Side-chain recognition between a minibinder and a DUF370 protein

A phenylalanine on a helix of the target, a DUF370 domain-containing protein from Bacillaceae, offers its ring to both a strand and a helix of a 65-residue minibinder. Nearby lie an open strand edge and a hydrophobic surface rich in isoleucine.

Target sequence: MYIHVGEDVMVRTDEIIAIIDRDTVQFSEEIQQFLKTKDKNLCNLAKGSYKSLVITTNELYLSPLASSTLKKRSKKYSNYENLL

Starting binder: NRKYKSVRLDEIIDSKDSVTHRFLAIDENGEESYLEFFYTKELFKKSKTERKIFSLIMKKLKENQ

Folding the sequences together gives this model.
């Protein structure tokens, strides 16, 4: 099952490892430095400031969507699939 | 951009397939907000990147408390 994480990018819900609020990421300079080491796999989907970091098995995404929105989308599709 | 004077662990929501750590953050104006770290249990066990990020968050919380 896929969810939209920004622009035209869709991500499989079963590949999502973590969804982290931007301010949580910015809480520590060490996290920001660590993310710089991952810049080859880091896809910025926000035109301005991003709202969440989405980590998947393949790529990391800076999403313009709030972490709560992405969390609801991930759970909604999982629950919908179970009902069908 | 936003500067926080304090951050502490507020709640851990442990579900069947996922965990959410919720932090209470207070900014320089005294306003409260909630910050979240959501992760899926199965994939998180296998991912060094996400575990490192989580450990750095917990380290920072420990230093501020």
């Amino acid at each position: 099952m896929y969810i939209h994480v920004g622009e035209d990018v869709m991500v499989r819900t079963d590949e999502i490892i973590a969804i982290i609020d931007r301010d949580t990421v910015q809480f520590s300079e060490e996290i920001q430095q660590f993310l710089k080491t991952k810049d080859k796999n880091l896809c910025n989907l926000a035109k301005g400031s991003y709202k969440s970091l989405v980590i998947t098995t393949n790529e990391l995404y800076l999403s313009p969507l709030a972490s709560s929105t992405l969390k609801k989308r991930s759970k909604k599709y999982s629950n919908y699939e179970n009902l069908l | 951009n936003r500067k926080y004077k304090s951050v502490r662990l507020d709640e851990i929501i442990d579900s069947k397939d996922s965990v959410t750590h919720r932090f209470l953050a207070i900014d320089e104006n005294g306003e409260e907000s909630y910050l979240e770290f959501f992760y899926t249990k199965e994939l998180f066990k296998k991912s060094k990147t996400e575990r490192k990020i989580f450990s750095l968050i917990m380290k920072k919380l420990k230093e501020n408390q």

That phenylalanine is target F27. The binder's third strand, including residues 35 to 40, pairs with the backbone of target I17, I19 and D21. Its first helix reaches target E15 and I17, while its second lies across target F27, E30, I31 and F34.

All structures and outcomes here are computed, and none has been measured. Each trial is made from and compared with the reference, the best design so far, which at first is the starting binder. Mutations are always in the binder.

Trial 1. F38→L + K60→Y is predicted to bind far worse. In the reference, binder F38 on the third strand rests against target I19, K71 and K75, and binder K60 on the second helix meets target F27 and S28. The variant cannot be placed reliably, and the effects of its two mutations cannot be separated.

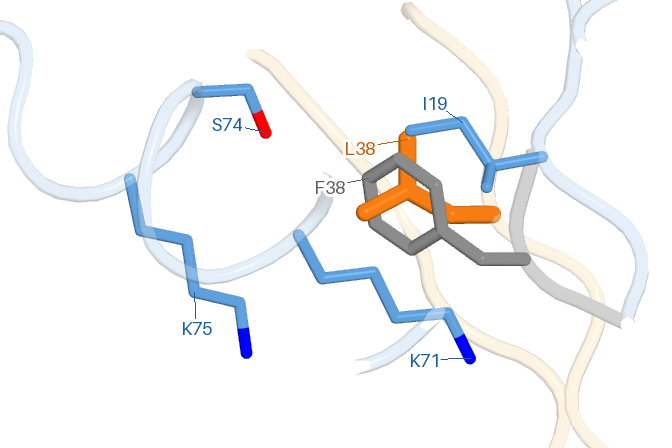
F38→L beside target I19, K71, S74 and K75, with the old side chain gray, the new one orange and target residues blue. In every panel, a dashed line is a polar contact in that particular model; some don't hold up in repeat predictions, and the text doesn't count them.

Trial 2. F38→W performs about as well as the reference in silico and is not kept. Tryptophan preserves the backbone hydrogen bond to target I19 and the packing with I19 and K71, exchanging target K75 for I16 and A18. The site appears to accept a larger aromatic ring without rewarding it.

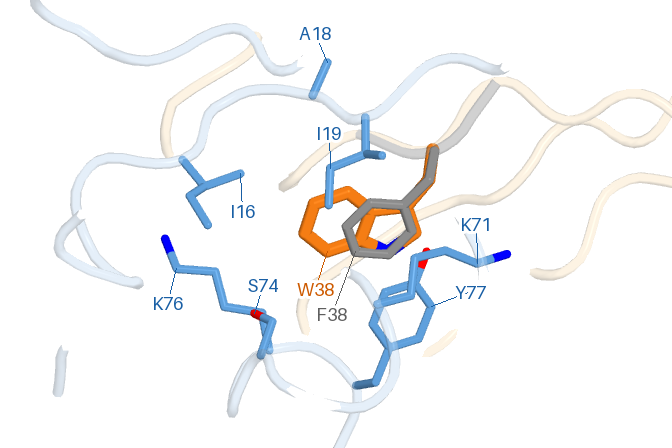
F38→W among target I16, A18, I19, K71, S74, K76 and Y77.

Trial 3. S47→R + K60→Y is inferior by the score. Binder S47, in the loop between the helices, normally sits against target I17, and arginine brings much more bulk and a charge. K60→Y is shared with trial 1, but with no dependable pose and a second mutation each time, its part remains uncertain.

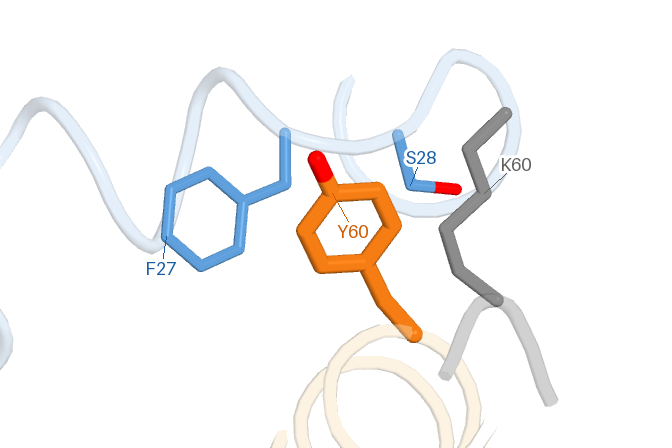
K60→Y next to target F27 and S28.

Trial 4. T40→K is expected to be a stronger binder and becomes the reference. This third-strand position keeps its backbone pairing with target I17, while its other hydrogen bond moves from the backbone of target I16 to that of T13. Lysine's length and flexibility may let it reach a better-placed acceptor than threonine can.

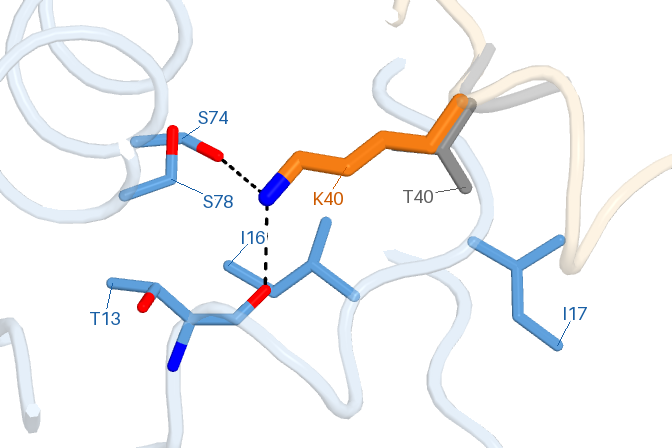
T40→K with target T13, I16, I17, S74 and S78.

Trial 5. F38→D underperforms by a wide margin in silico, leaving no trustworthy model of the complex. An acid might seem a natural partner for target K71 and K75, but lysines also offer long hydrocarbon stems to a ring. Aspartate probably cannot replace the phenylalanine's packing against them and target I19.

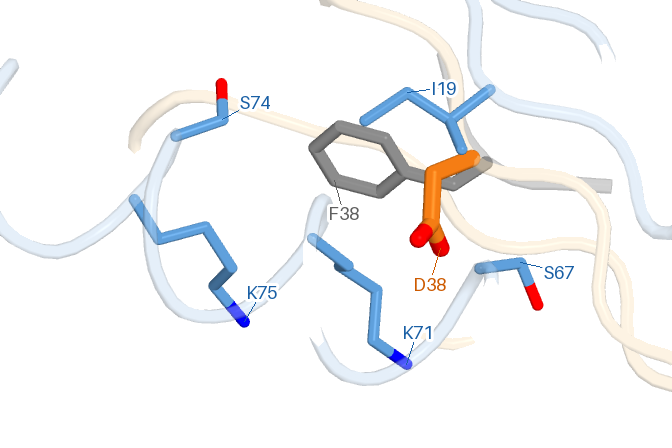
F38→D, laid onto the reference pose, with target I19, S67, K71, S74 and K75.

Trial 6. E50→N + I53→N is predicted to bind worse. Both positions are on the second helix, where binder E50 meets target I17 and I55, and binder I53 nestles among target I20, I31 and F34. An amide in place of isoleucine plausibly suits these nonpolar neighbours poorly, although the variant's placement is uncertain and neither mutation is isolated.

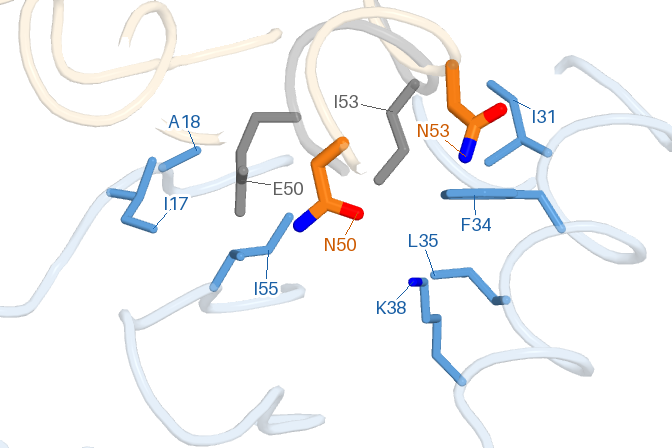
E50→N + I53→N, laid onto the reference pose, near target I17, I31, F34 and I55.

Trial 7. N1→Q leaves predicted binding about the same, and the reference stands. Both amides, in the binder's terminal loop, form a hydrogen bond to target Q26, so the extra methylene seems to matter little.

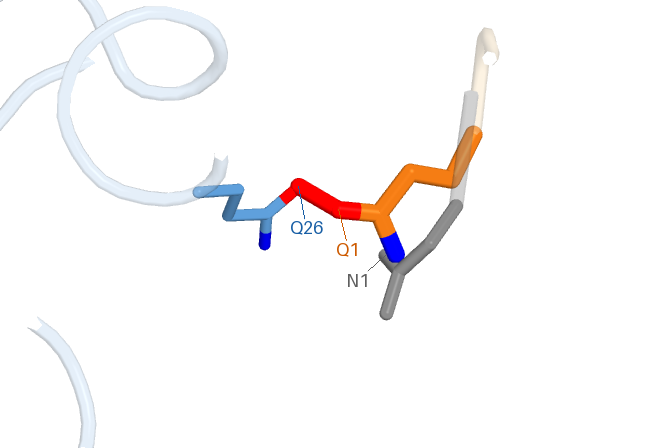
N1→Q beside target Q26.

Trial 8. E50→A is predicted to bind far better and joins T40→K in the reference. Alanine keeps the contact with target I55 and gives up the one with I17. A likely explanation is that it avoids the cost of stripping water from a carboxylate lodged between isoleucines. The interface also adjusts elsewhere: binder F37 gains contact with target A18, binder Y4 lets go of target D23, and binder E36 trades its backbone-to-backbone bond with target D21 for another hydrogen bond to that residue.

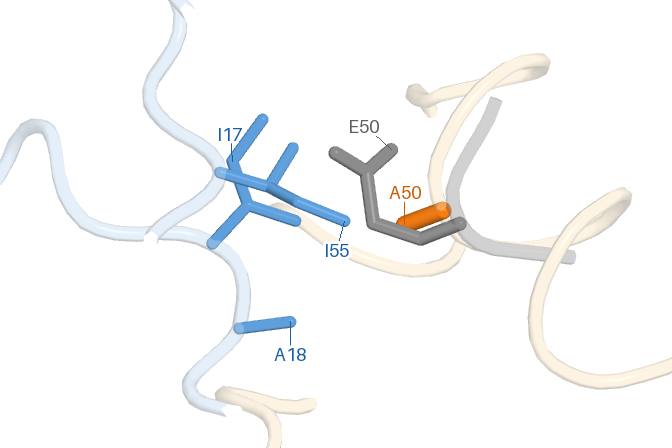
E50→A against target I17, A18 and I55.

Trial 9. L56→Y is about level by the score and is not adopted. On the second helix, tyrosine retains leucine's contacts with target E30 and I31 and extends to F34, while binder K60 loses touch with target S28. The added aromatic contact brings no evident net benefit.

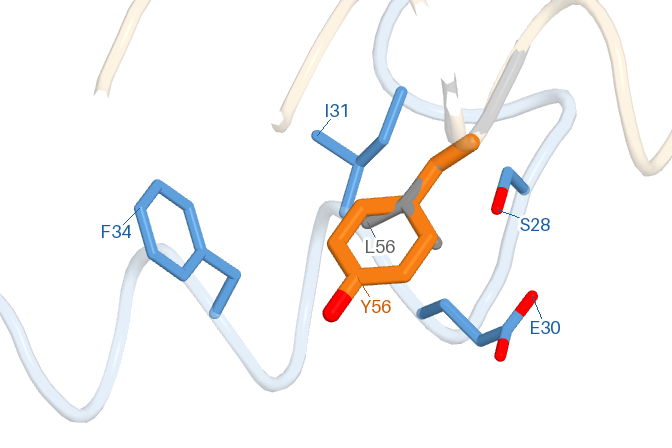
L56→Y with target S28, E30, I31 and F34.

Trial 10. F38→G + F44→D is expected to be a much weaker binder. Glycine still pairs with the backbone of target I19, but the packing against target I19, K71 and K75 disappears. On the first helix, binder F44 only grazes target I17, and its replacement finds no steady partner. Binder L43 also leaves target E15 and I17, although binder K40 gains hydrogen bonds to target D14 and I16. Trial 5 makes the missing ring at 38 the likelier cause, without clearing F44→D.

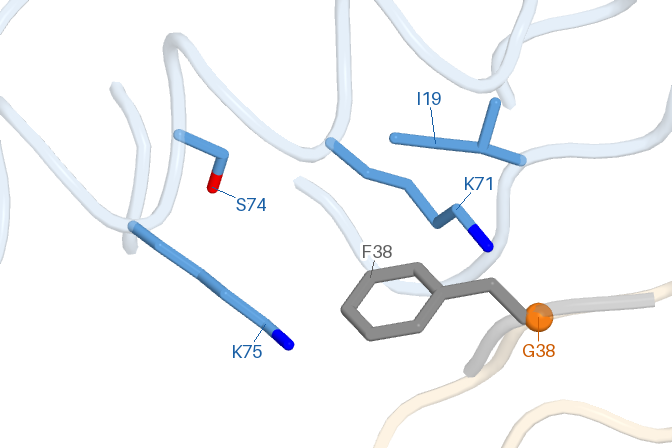
F38→G near target I19, K71, S74 and K75.

Trial 11. L56→F makes no clear difference in silico, so leucine stays. Like tyrosine, phenylalanine touches target E30, I31 and F34. A close approach between two acids, binder E63 and target E30, also goes away, with no overall advantage.

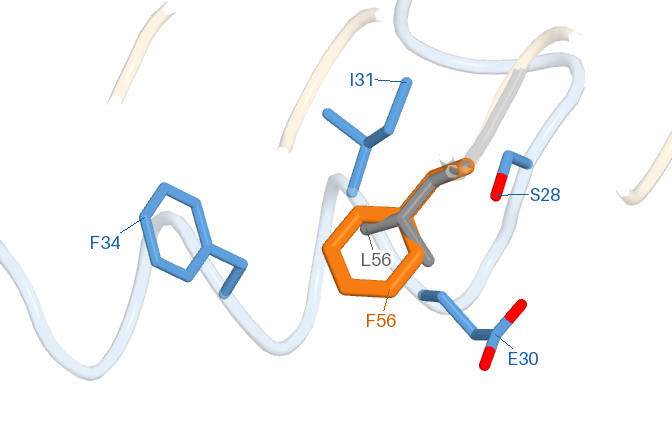
L56→F alongside target S28, E30, I31 and F34.

Trial 12. I57→L + L61→V outperforms the reference in silico, and both second-helix mutations are carried forward. Position 57 stays against target T24 but shifts from target I31 to F27, while position 61 only brushes F27 before and after. Leucine's shape, or its greater preference for helices, may help at 57, but the gain can be assigned only to the pair.

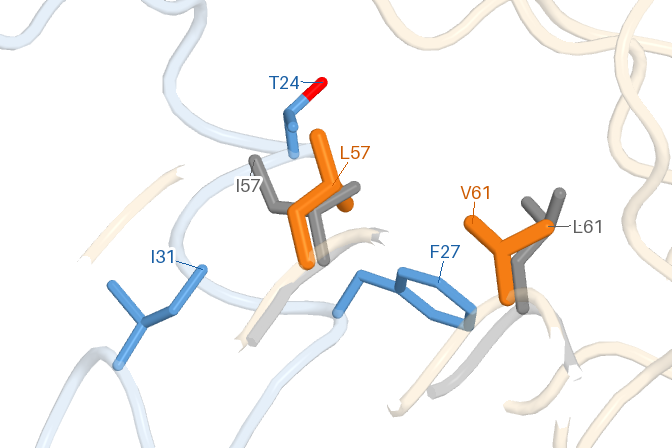
I57→L + L61→V facing target T24, F27 and I31.

Trial 13. N1→H is predicted to bind about equally well and is left aside. By now binder N1 has only fleeting contact with target Q26 and Q32, and histidine merely skims Q32. As in trial 7, the terminus appears peripheral.

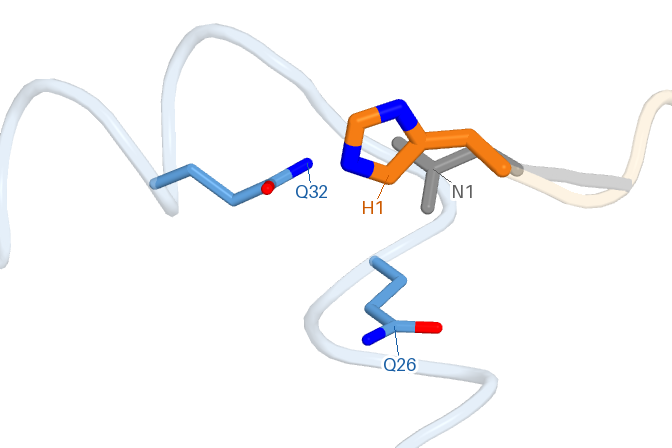
N1→H near target Q26 and Q32.

Trial 14. K60→G is comparable by the score, and the reference is unchanged. Lysine here lies against target F27 and S28 and forms a salt bridge with target E29, whereas glycine scarcely reaches F27. Those contacts may be worth little, or their loss may be offset as binder E63 moves away from the like-charged target E30.

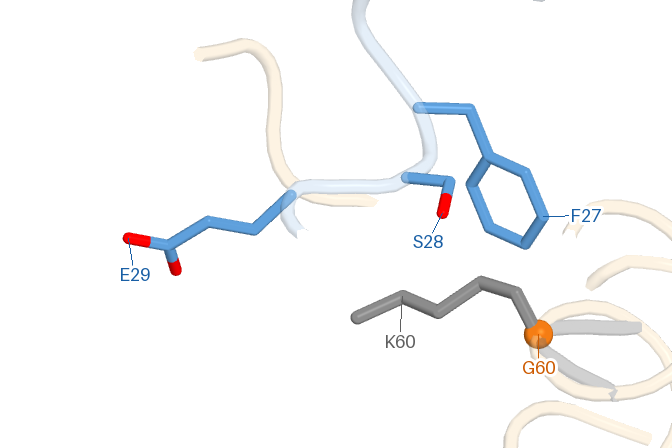
K60→G beside target F27, S28 and E29.

Trial 15. F38→D + T49→F underperforms in silico. Aspartate holds the backbone bond to target I19 and a contact with K71, but loses the packing with I19 and K75. On the second helix, position 49 keeps target L60 and switches from target F34 to target K38. The decline agrees with trial 5 and is smaller, but the reference has changed since then, so T49→F cannot be credited with softening it.

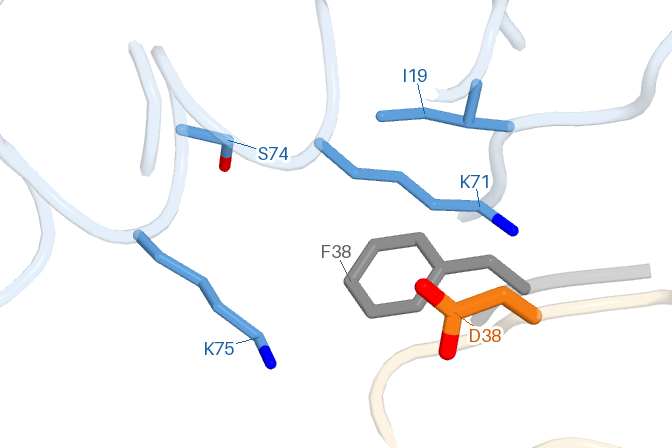
F38→D with target I19, K71, S74 and K75.

Trial 16. L43→K is expected to bind about as strongly as the reference and is not retained. From the first helix, lysine maintains contact with target E15 and I17, and adds both packing against target D14 and a hydrogen bond to its backbone. A positive charge looks apt beside these acids, and the contacts do not explain the lack of gain.

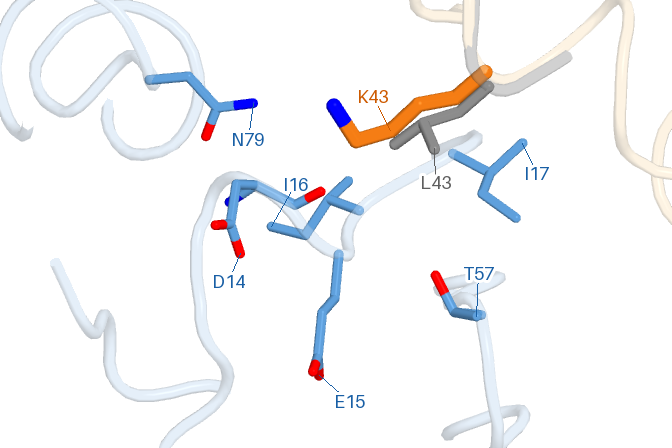
L43→K among target D14, E15, I16, I17, T57 and N79.

Trial 17. L35→K + N64→V is inferior by the score. On the third strand, position 35 keeps target T24 and F27 but loses D23, while position 64, late in the second helix, touches target F27 either way. A charge may fit poorly in leucine's place, and valine is not an ideal helix residue, so either mutation could contribute.

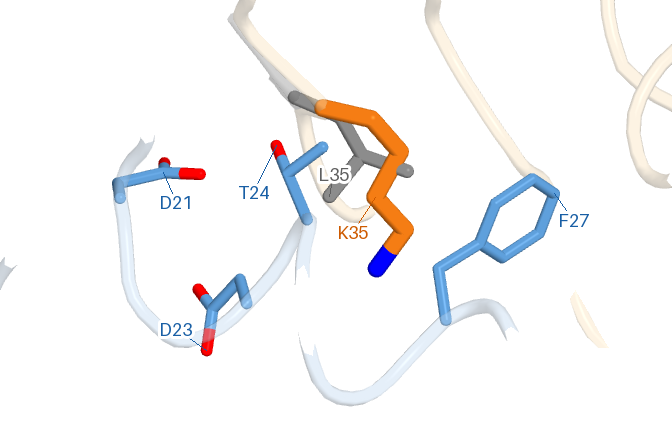
L35→K next to target D21, D23, T24 and F27.

Trial 18. L56→Y, now on the updated reference, again leaves predicted binding essentially unchanged. Leucine already reaches target E30, I31 and F34 here, and tyrosine covers the same residues. Binder T20 gains a hydrogen bond to target K71 and binder E63 parts from target E30, but the variant does not displace the reference.

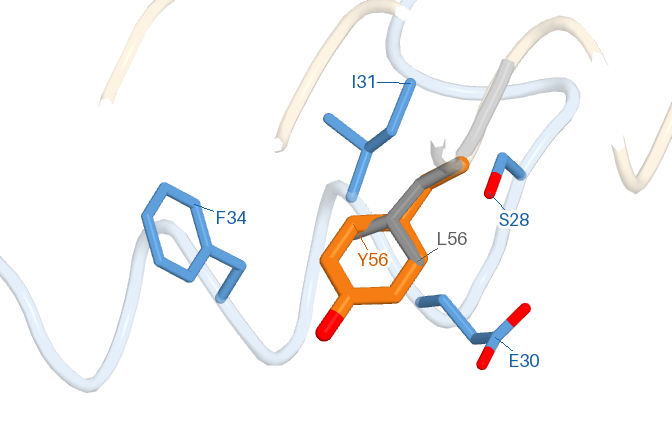
L56→Y against target S28, E30, I31 and F34.

The best design overall is the one from trial 12, carrying T40→K + E50→A + I57→L + L61→V. It is predicted to bind far better than the start, and its interface is modelled with confidence.

Final binder: NRKYKSVRLDEIIDSKDSVTHRFLAIDENGEESYLEFFYKKELFKKSKTARKIFSLLMKKVKENQ

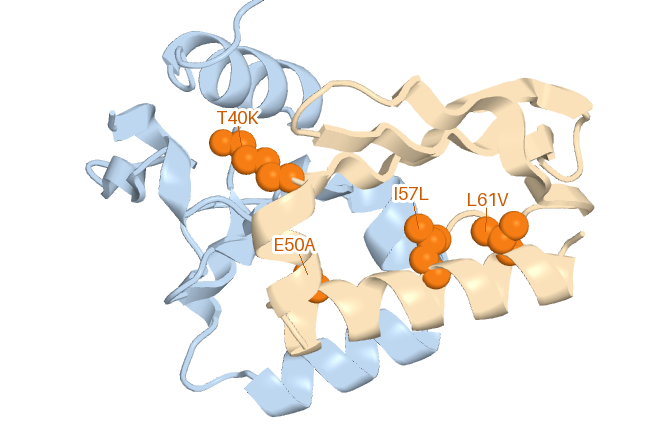
The whole final complex, with the target pale blue, the binder pale orange and the side chains that differ from the start as orange spheres.

The predictions favor a binder that pairs a strand with target I17 and I19 and reinforces that pairing with side chains. Binder position 38 is best served by an aromatic ring, phenylalanine or tryptophan, against target I19 and K71. At binder position 40, lysine is preferred to threonine, and in the final model it forms hydrogen bonds to target S74 and the backbone of T13.

Along the binder's second helix, they favor a nonpolar face: a small, uncharged alanine at 50 against target I55, and leucine at 57 against target T24 and F27, tested together with valine at 61. Binder I53 and, on the strand, L35 are probably best kept hydrophobic, though that evidence comes from paired mutations. Binder position 56 accepts leucine or either ring tried, position 1 accepts glutamine or histidine, 43 accepts lysine, and 60 accepts glycine.

The predictions argue against losing the ring at binder position 38, even for an acid that faces lysines, and against placing glutamate at 50 beside the target's isoleucines. Tyrosine at binder position 60 merits caution, since both variants containing it fare worse. Extra contacts alone often bring no predicted gain, and what this target appears to reward is a well-paired strand with nonpolar side chains fitted to its nonpolar surface.